# Binding an exposed helix and strand on a stress-response A/B barrel protein

This site asks a binder to cover exposed hydrophobic side chains while satisfying the polar groups between them. It lies on a stress-response A/B barrel domain-containing protein from Eurotiales, where a helical stretch and a neighbouring strand mix prolines, leucines and valines with hydroxyls, amides and accessible backbone.

Target sequence, possibly one domain of the protein: MAITHVVIFSFKPDISDTDREHALNSLREIKDKALHPTTGKPLAKSLTGGKNNSPKNFNQKGYQYAFTWEFDSAEDCDYYTFKDPYHSLITPVVLNAVKNVIVVDYTPGEW

Starting design, a 94-residue minibinder: SEERERELREFTEAFYAAARDLAEAEGKPREYLIERLEELERALDRFEALRREMGLPVNLTLEGALNFYYSSGMISEATYERGQEYVEERRAAQ

At the outset, binder helix 1 lies along the target from Phe82 to Leu95. Helix 2 and the following loop cover target Leu89, Pro92, Val93 and Asn96, while helix 3 meets target Asn100 and Val101. All structures and outcomes here are computed predictions, untested by experiment.

## 1. Arg9Gln

If you make Arg9Gln in this binder, predicted binding stays about the same. Glutamine rests against target Lys83 just as arginine does, which suggests that the positive charge is dispensable. The starting design remains the running best.

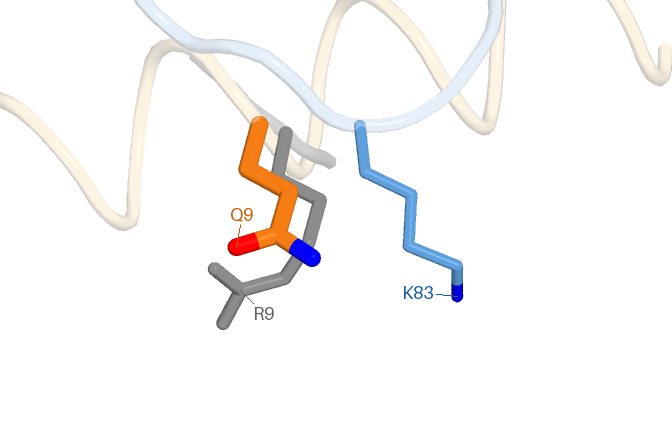
Arg9Gln beside target Lys83, with the old side chain in gray, the new one in orange and target residues in blue. Dashes in these pictures mark polar contacts in a single prediction; the description keeps to bonds found in a majority of the models.

## 2. Arg51Glu, Asn59Met and Ser71Thr

With Arg51Glu, Asn59Met and Ser71Thr, predicted affinity falls. The original residues hydrogen-bond to target Leu89, Asn96 and Val101, respectively. The variant cannot be placed reliably on the target, so its contacts offer no explanation, and it is set aside.

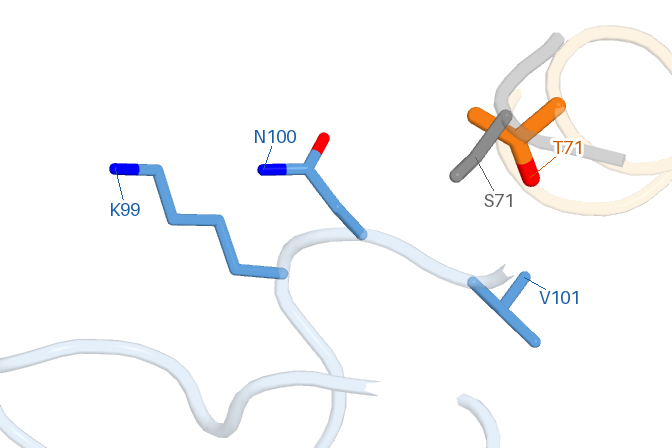
Ser71Thr with target Lys99, Asn100 and Val101.

## 3. Arg9Gln, Ala23Glu and Phe47Met

With Arg9Gln, Ala23Glu and Phe47Met, the modelled complex seems far more tightly bound, and this becomes the running best. Binder position 9 exchanges packing against target Lys83 for hydrogen bonds to target Ser88 and the Phe82 backbone. Binder Met47 covers target Pro92 as phenylalanine does, and position 23 makes no lasting contact in either form.

A flexible methionine may fit the proline ring more easily. Arg9Gln alone changes little, so the gain appears to need at least one companion substitution, though neither is isolated.

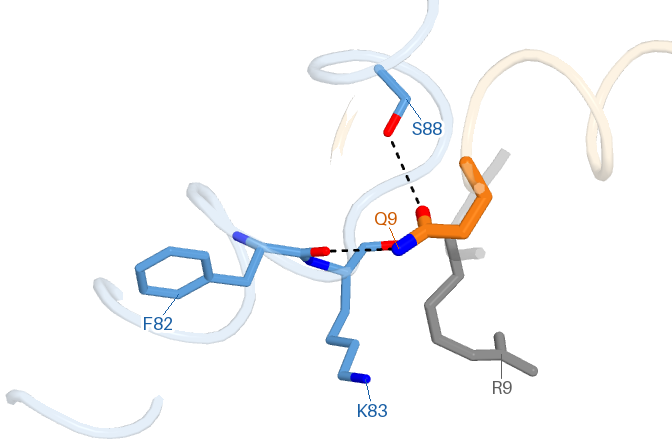
Arg9Gln with target Phe82, Lys83 and Ser88.

## 4. Arg51Lys, Asn59Arg and Ser72Val

If you make Arg51Lys, Asn59Arg and Ser72Val, predicted binding goes down sharply, and none is kept. Where binder Arg51 only grazes the target, lysine bonds to the target's Leu89 backbone and touches Pro92. Binder position 59 retains its backbone bond to target Asn96. Binder Val72, however, merely rests against target Val101, losing serine's backbone-to-backbone hydrogen bond, a plausible contributor to the drop.

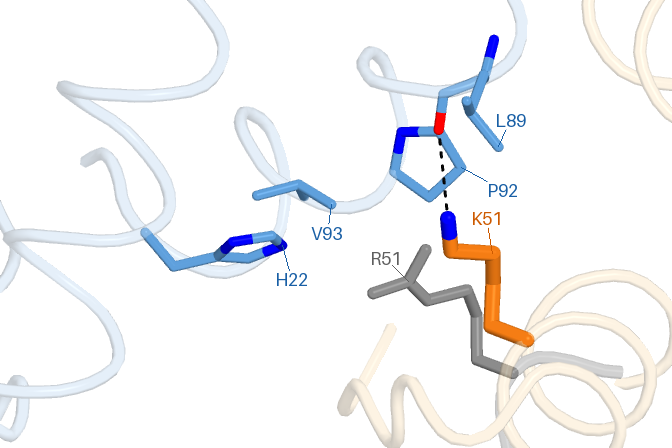
Arg51Lys with target His22, Leu89, Pro92 and Val93.

## 5. Phe68Glu

With Phe68Glu, computed affinity falls steeply. The binder's phenylalanine covers target Leu95 and Val101, whereas the glutamate variant has no dependable placement. The likely cost is replacing a large nonpolar ring with a charge that these side chains cannot compensate. The running best keeps Phe68.

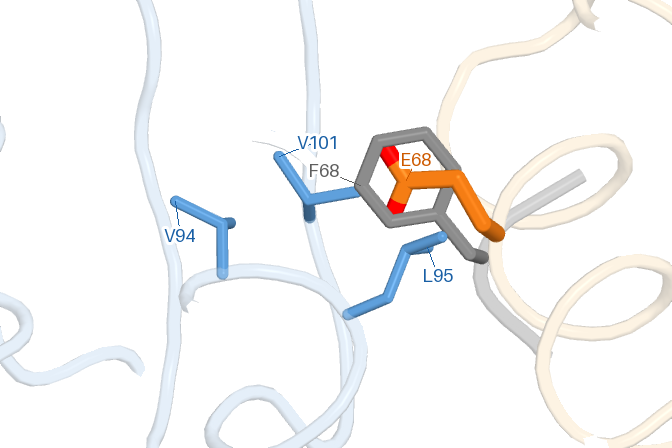
Phe68Glu with target Val94, Leu95 and Val101.

## 6. Leu8Val, Phe11Tyr and Tyr16Leu

With Leu8Val, Phe11Tyr and Tyr16Leu, the predicted complex seems much more loosely bound. In the running best, binder Leu8 meets target Ser88 and Leu89, Phe11 meets target Leu95, and Tyr16 meets target Phe82. The variant's position is too uncertain to show which change matters, and it is dropped.

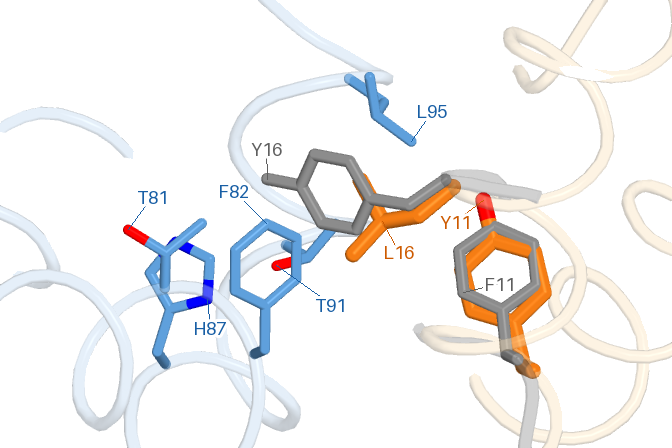
Tyr16Leu and Phe11Tyr, overlaid on the earlier design's pose, with target Thr81, Phe82, His87, Thr91 and Leu95.

## 7. Leu8Ala

If you make Leu8Ala, predicted binding goes up, giving a new running best. Alanine touches the same target residues as leucine, Ser88 and Leu89, so the contacts alone do not explain the gain. Its small, helix-favoring side chain may let helix 1 sit more comfortably against the target.

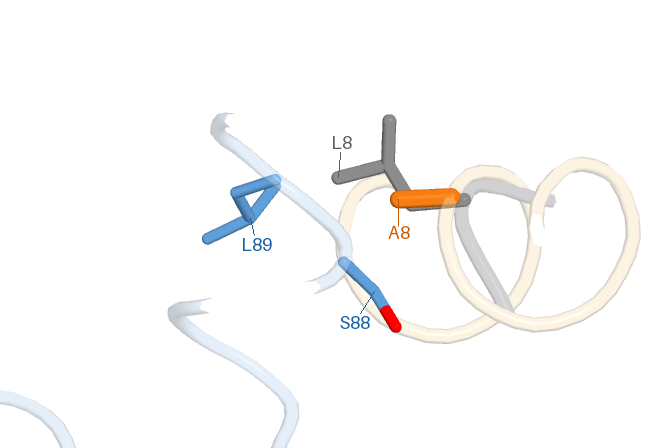
Leu8Ala with target Ser88 and Leu89.

## 8. Thr12Gln, Leu60Val and Ser72Ile

With Thr12Gln, Leu60Val and Ser72Ile, expected affinity falls, and the running best stands. Binder Gln12 trades threonine's hydrogen bond to target Ser88 for bonds to target Thr91 and the Thr81 backbone. Binder position 60 shifts from target Leu95 and Asn96 to Pro92 and Leu95. Like valine before it, binder Ile72 loses the backbone bond to target Val101, which may help outweigh the new bonds.

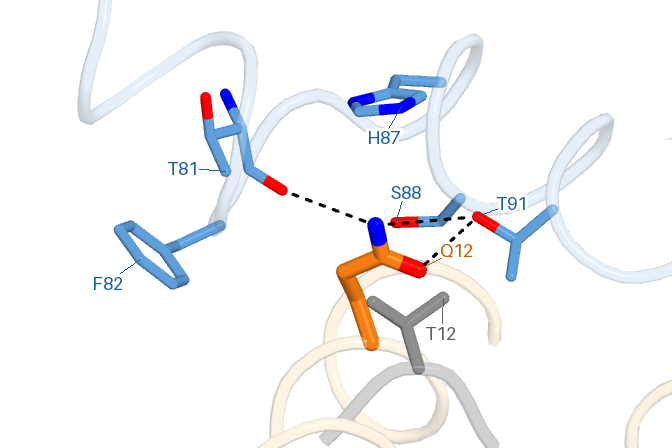
Thr12Gln with target Thr81, Phe82, His87, Ser88 and Thr91.

## 9. Thr12His, Arg51Phe and Leu60His

With Thr12His, Arg51Phe and Leu60His, the modelled complex seems more loosely bound. Binder His12 bonds to target Thr91 and the Thr81 backbone instead of Ser88, and Phe51 lies on target Pro92 and Val93, which arginine only skims. Binder His60 retains leucine's partners and adds a bond to the target's Pro92 backbone.

Burying polar rings may cost more than their bonds return, and the binder also loses packing from Ala8 to target Ser88 and from Phe11 to target Leu95. Nothing carries forward.

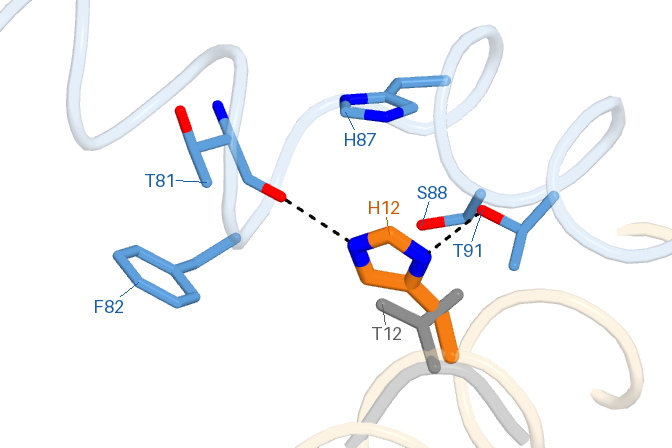
Thr12His with target Thr81, Phe82, His87, Ser88 and Thr91.

## 10. Arg4Lys, Phe11Leu and Phe15Ile

If you make Arg4Lys, Phe11Leu and Phe15Ile, computed binding goes down a long way. Binder position 4 loses a marginal contact with target Leu89, position 11 leaves target Pro92 and Leu95, and Ile15 scarcely reaches that same Leu95. The smaller replacements for the rings probably leave this hydrophobic patch poorly covered. The running best is unchanged.

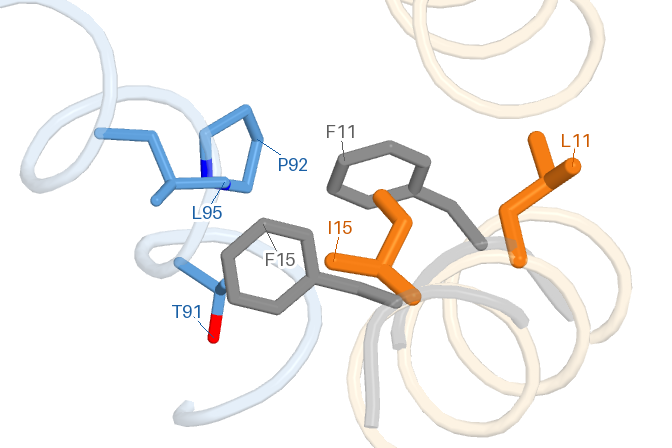
Phe11Leu and Phe15Ile with target Thr91, Pro92 and Leu95.

## 11. Ala8Leu, Arg36Val and Met47Tyr

With Ala8Leu, Arg36Val and Met47Tyr, predicted affinity falls sharply, and the variant is discarded. Binder Leu8 adds contact with target Pro85 and a backbone bond to target Ser88. Binder Tyr47 stays on target Pro92 and bonds to the Ser88 backbone, while position 36 has no stable contact either way.

Restoring leucine undoes a favorable change, and the added bulk may disturb packing nearby, since binder Phe11 leaves target Pro92 and Leu95.

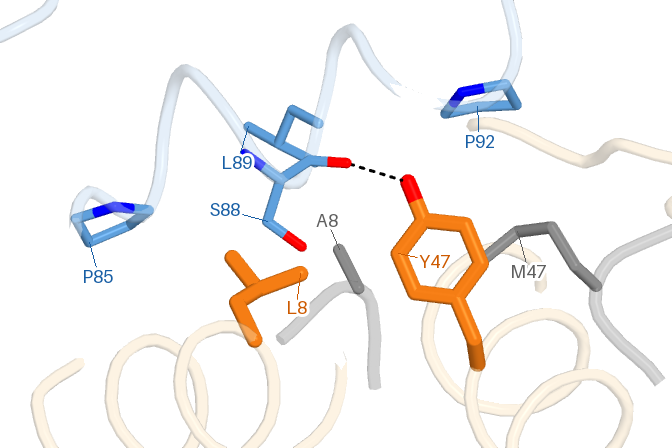
Ala8Leu and Met47Tyr with target Pro85, Ser88, Leu89 and Pro92.

## 12. Ala8Leu, Phe11Tyr and Leu60Val

With Ala8Leu, Phe11Tyr and Leu60Val, the computed complex seems far more loosely bound. Binder Leu8 only brushes target Ser88, Tyr11 loses phenylalanine's hold on target Pro92 and Leu95, and Val60 exchanges target Leu95 for Pro92. Binder Met47 also comes off that proline. Poorer hydrophobic coverage is a plausible cause, and the running best stands.

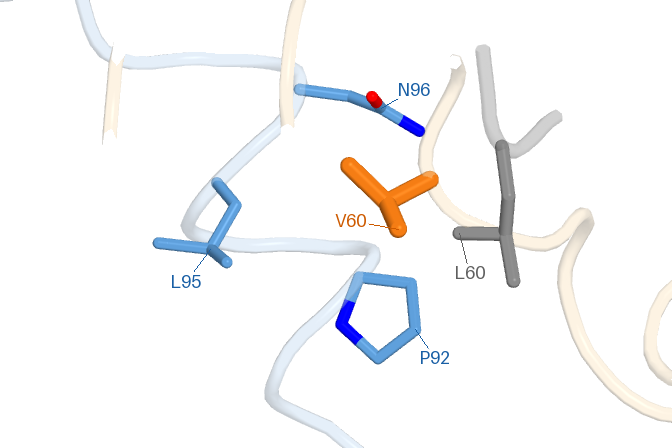
Leu60Val, with the old binder overlaid on the new pose, beside target Pro92, Leu95 and Asn96.

## 13. Thr12Asn, Ala43Ile and Arg51Gln

If you make Thr12Asn, Ala43Ile and Arg51Gln, predicted binding goes up, and all three enter the running best. Binder Asn12 replaces the bond to target Ser88 with bonds to target Thr91 and the backbones of Thr81 and Phe82. Binder Gln51 turns arginine's glancing contacts into a bond to the target's Leu89 backbone and packing against Pro92. Binder position 43 makes no lasting contact, while Glu13 gains a salt bridge to target Lys83.

Neutral amides can both donate and accept hydrogen bonds, which may suit this exposed backbone. Similar bonds appear in variants that fare worse, however, and no substitution is isolated here.

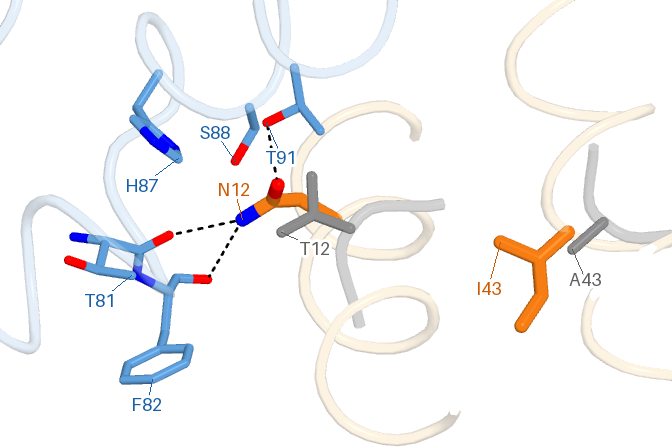
Thr12Asn and Ala43Ile with target Thr81, Phe82, His87, Ser88 and Thr91.

## 14. Met47Phe, Gln51Phe and Val58Ile

With Met47Phe, Gln51Phe and Val58Ile, modelled affinity falls steeply. Binder positions 47 and 58 keep their partners, but Phe51 gives up the bond to target Leu89 while adding contact with target Val93. Binder Met54 and Leu56 lose target Leu89 and His22, respectively. Larger side chains may crowd the space around target Pro92, and none is retained.

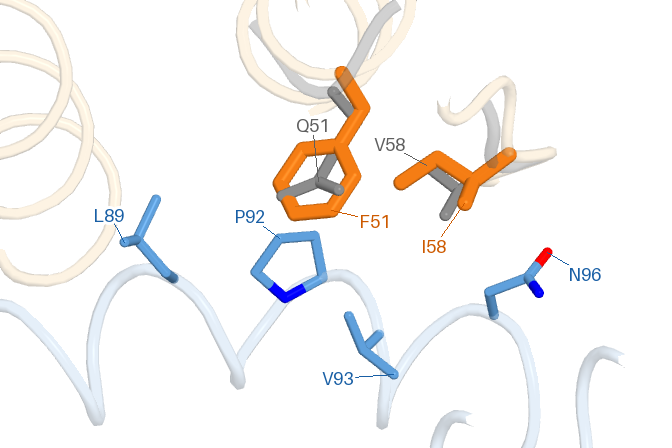
Gln51Phe and Val58Ile with target Leu89, Pro92, Val93 and Asn96.

## 15. Phe15Ile, Tyr16Arg and Leu60Ile

With Phe15Ile, Tyr16Arg and Leu60Ile, the predicted complex seems much more loosely bound, so the running best holds. Binder Phe15 covers target Thr91 and Leu95, whereas isoleucine again hardly reaches Leu95. Binder Arg16 bonds to the target's Thr81 backbone but loses tyrosine's contact with target His87, and Ile60 keeps leucine's partners. The rings may also support neighbouring polar contacts, as binder Asn12 loses its bonds to target Phe82 and Thr91.

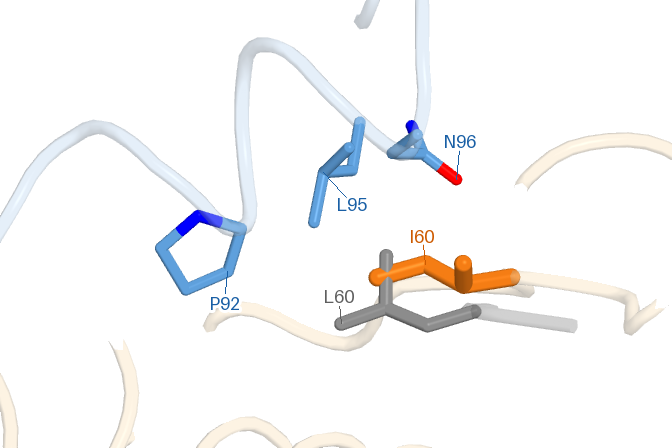
Leu60Ile with target Pro92, Leu95 and Asn96.

## 16. Gln9Asn, Asn12Leu and Ser72Pro

If you make Gln9Asn, Asn12Leu and Ser72Pro, expected binding goes down. Binder position 9 moves its hydrogen bonding from target Lys83 to Phe82 and Ser88. Binder Leu12 fits against target Phe82, Ser88 and Thr91 but cannot form asparagine's side-chain bonds. Binder Pro72, which has no backbone NH, loses the bond to target Val101. Either loss could contribute, and the variant is set aside.

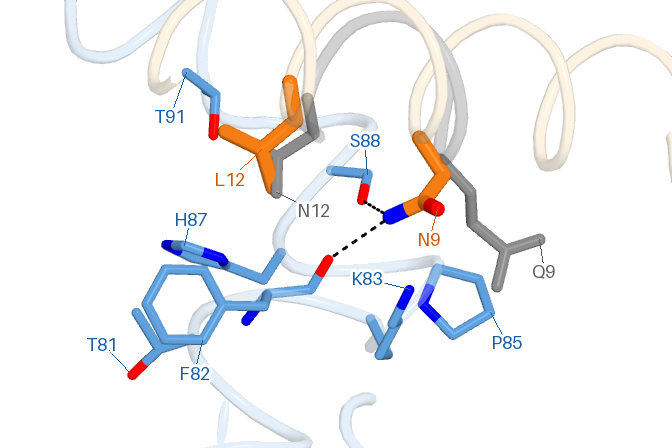
Asn12Leu and Gln9Asn with target Thr81, Phe82, Lys83, Pro85, His87, Ser88 and Thr91.

## 17. Glu13Gln

With Glu13Gln, predicted affinity stays roughly where it was. The salt bridge to target Lys83 gives way to a hydrogen bond with the target's Phe82 backbone, while binder Asn12 loses its own bond there. The salt bridge therefore appears replaceable. The running best keeps Glu13.

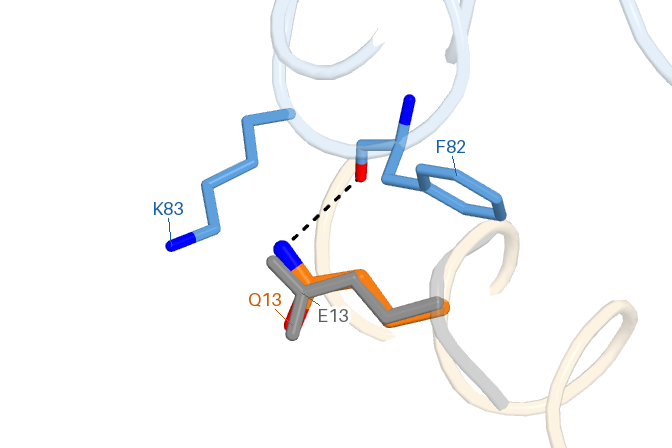
Glu13Gln with target Phe82 and Lys83.

## The resulting design

Variant 13 is the overall best, with far better predicted binding than the start. It carries Arg9Gln, Ala23Glu and Phe47Met from variant 3, Leu8Ala from variant 7, and its own Thr12Asn, Ala43Ile and Arg51Gln. Its interface is modelled with confidence.

Final sequence: SEEREREAQEFNEAFYAAARDLEEAEGKPREYLIERLEELERILDRMEALQREMGLPVNLTLEGALNFYYSSGMISEATYERGQEYVEERRAAQ

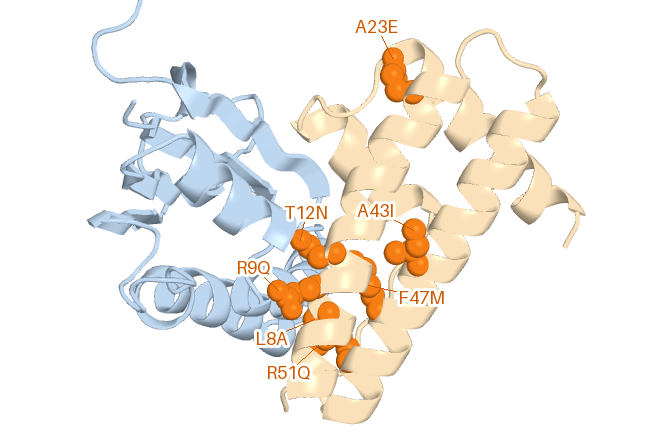
The whole final complex, with the target in pale blue, the binder in pale orange and side chains that differ from the start as orange spheres.

## What this target wants from a binder

The predictions favor hydrophobic cover over target Pro92, Leu95 and Val101, supplied by binder Phe15, Met47, Val58, Leu60 and Phe68, with the binder's Tyr16 ring against target Phe82 and His87. They also favor a small residue at binder position 8, facing target Ser88 and Leu89. The evidence is clearest for alanine over leucine at 8 and phenylalanine over glutamate at 68, while the other preferences are inferred from combined substitutions.

Around that core, the predictions favor neutral polar binder residues: Gln9, Asn12 and Gln51 bonding to target backbone, and Ser71 and Ser72 bonding to the strand at target Val101. Charge at binder position 13 appears optional.

They argue against a carboxylate at binder position 68, replacing the rings at 15 and 16, aromatic bulk at 47 and 51, and beta-branched residues or proline at 72. An added contact is worth pursuing only after checking what it does to the surrounding packing and backbone hydrogen bonds.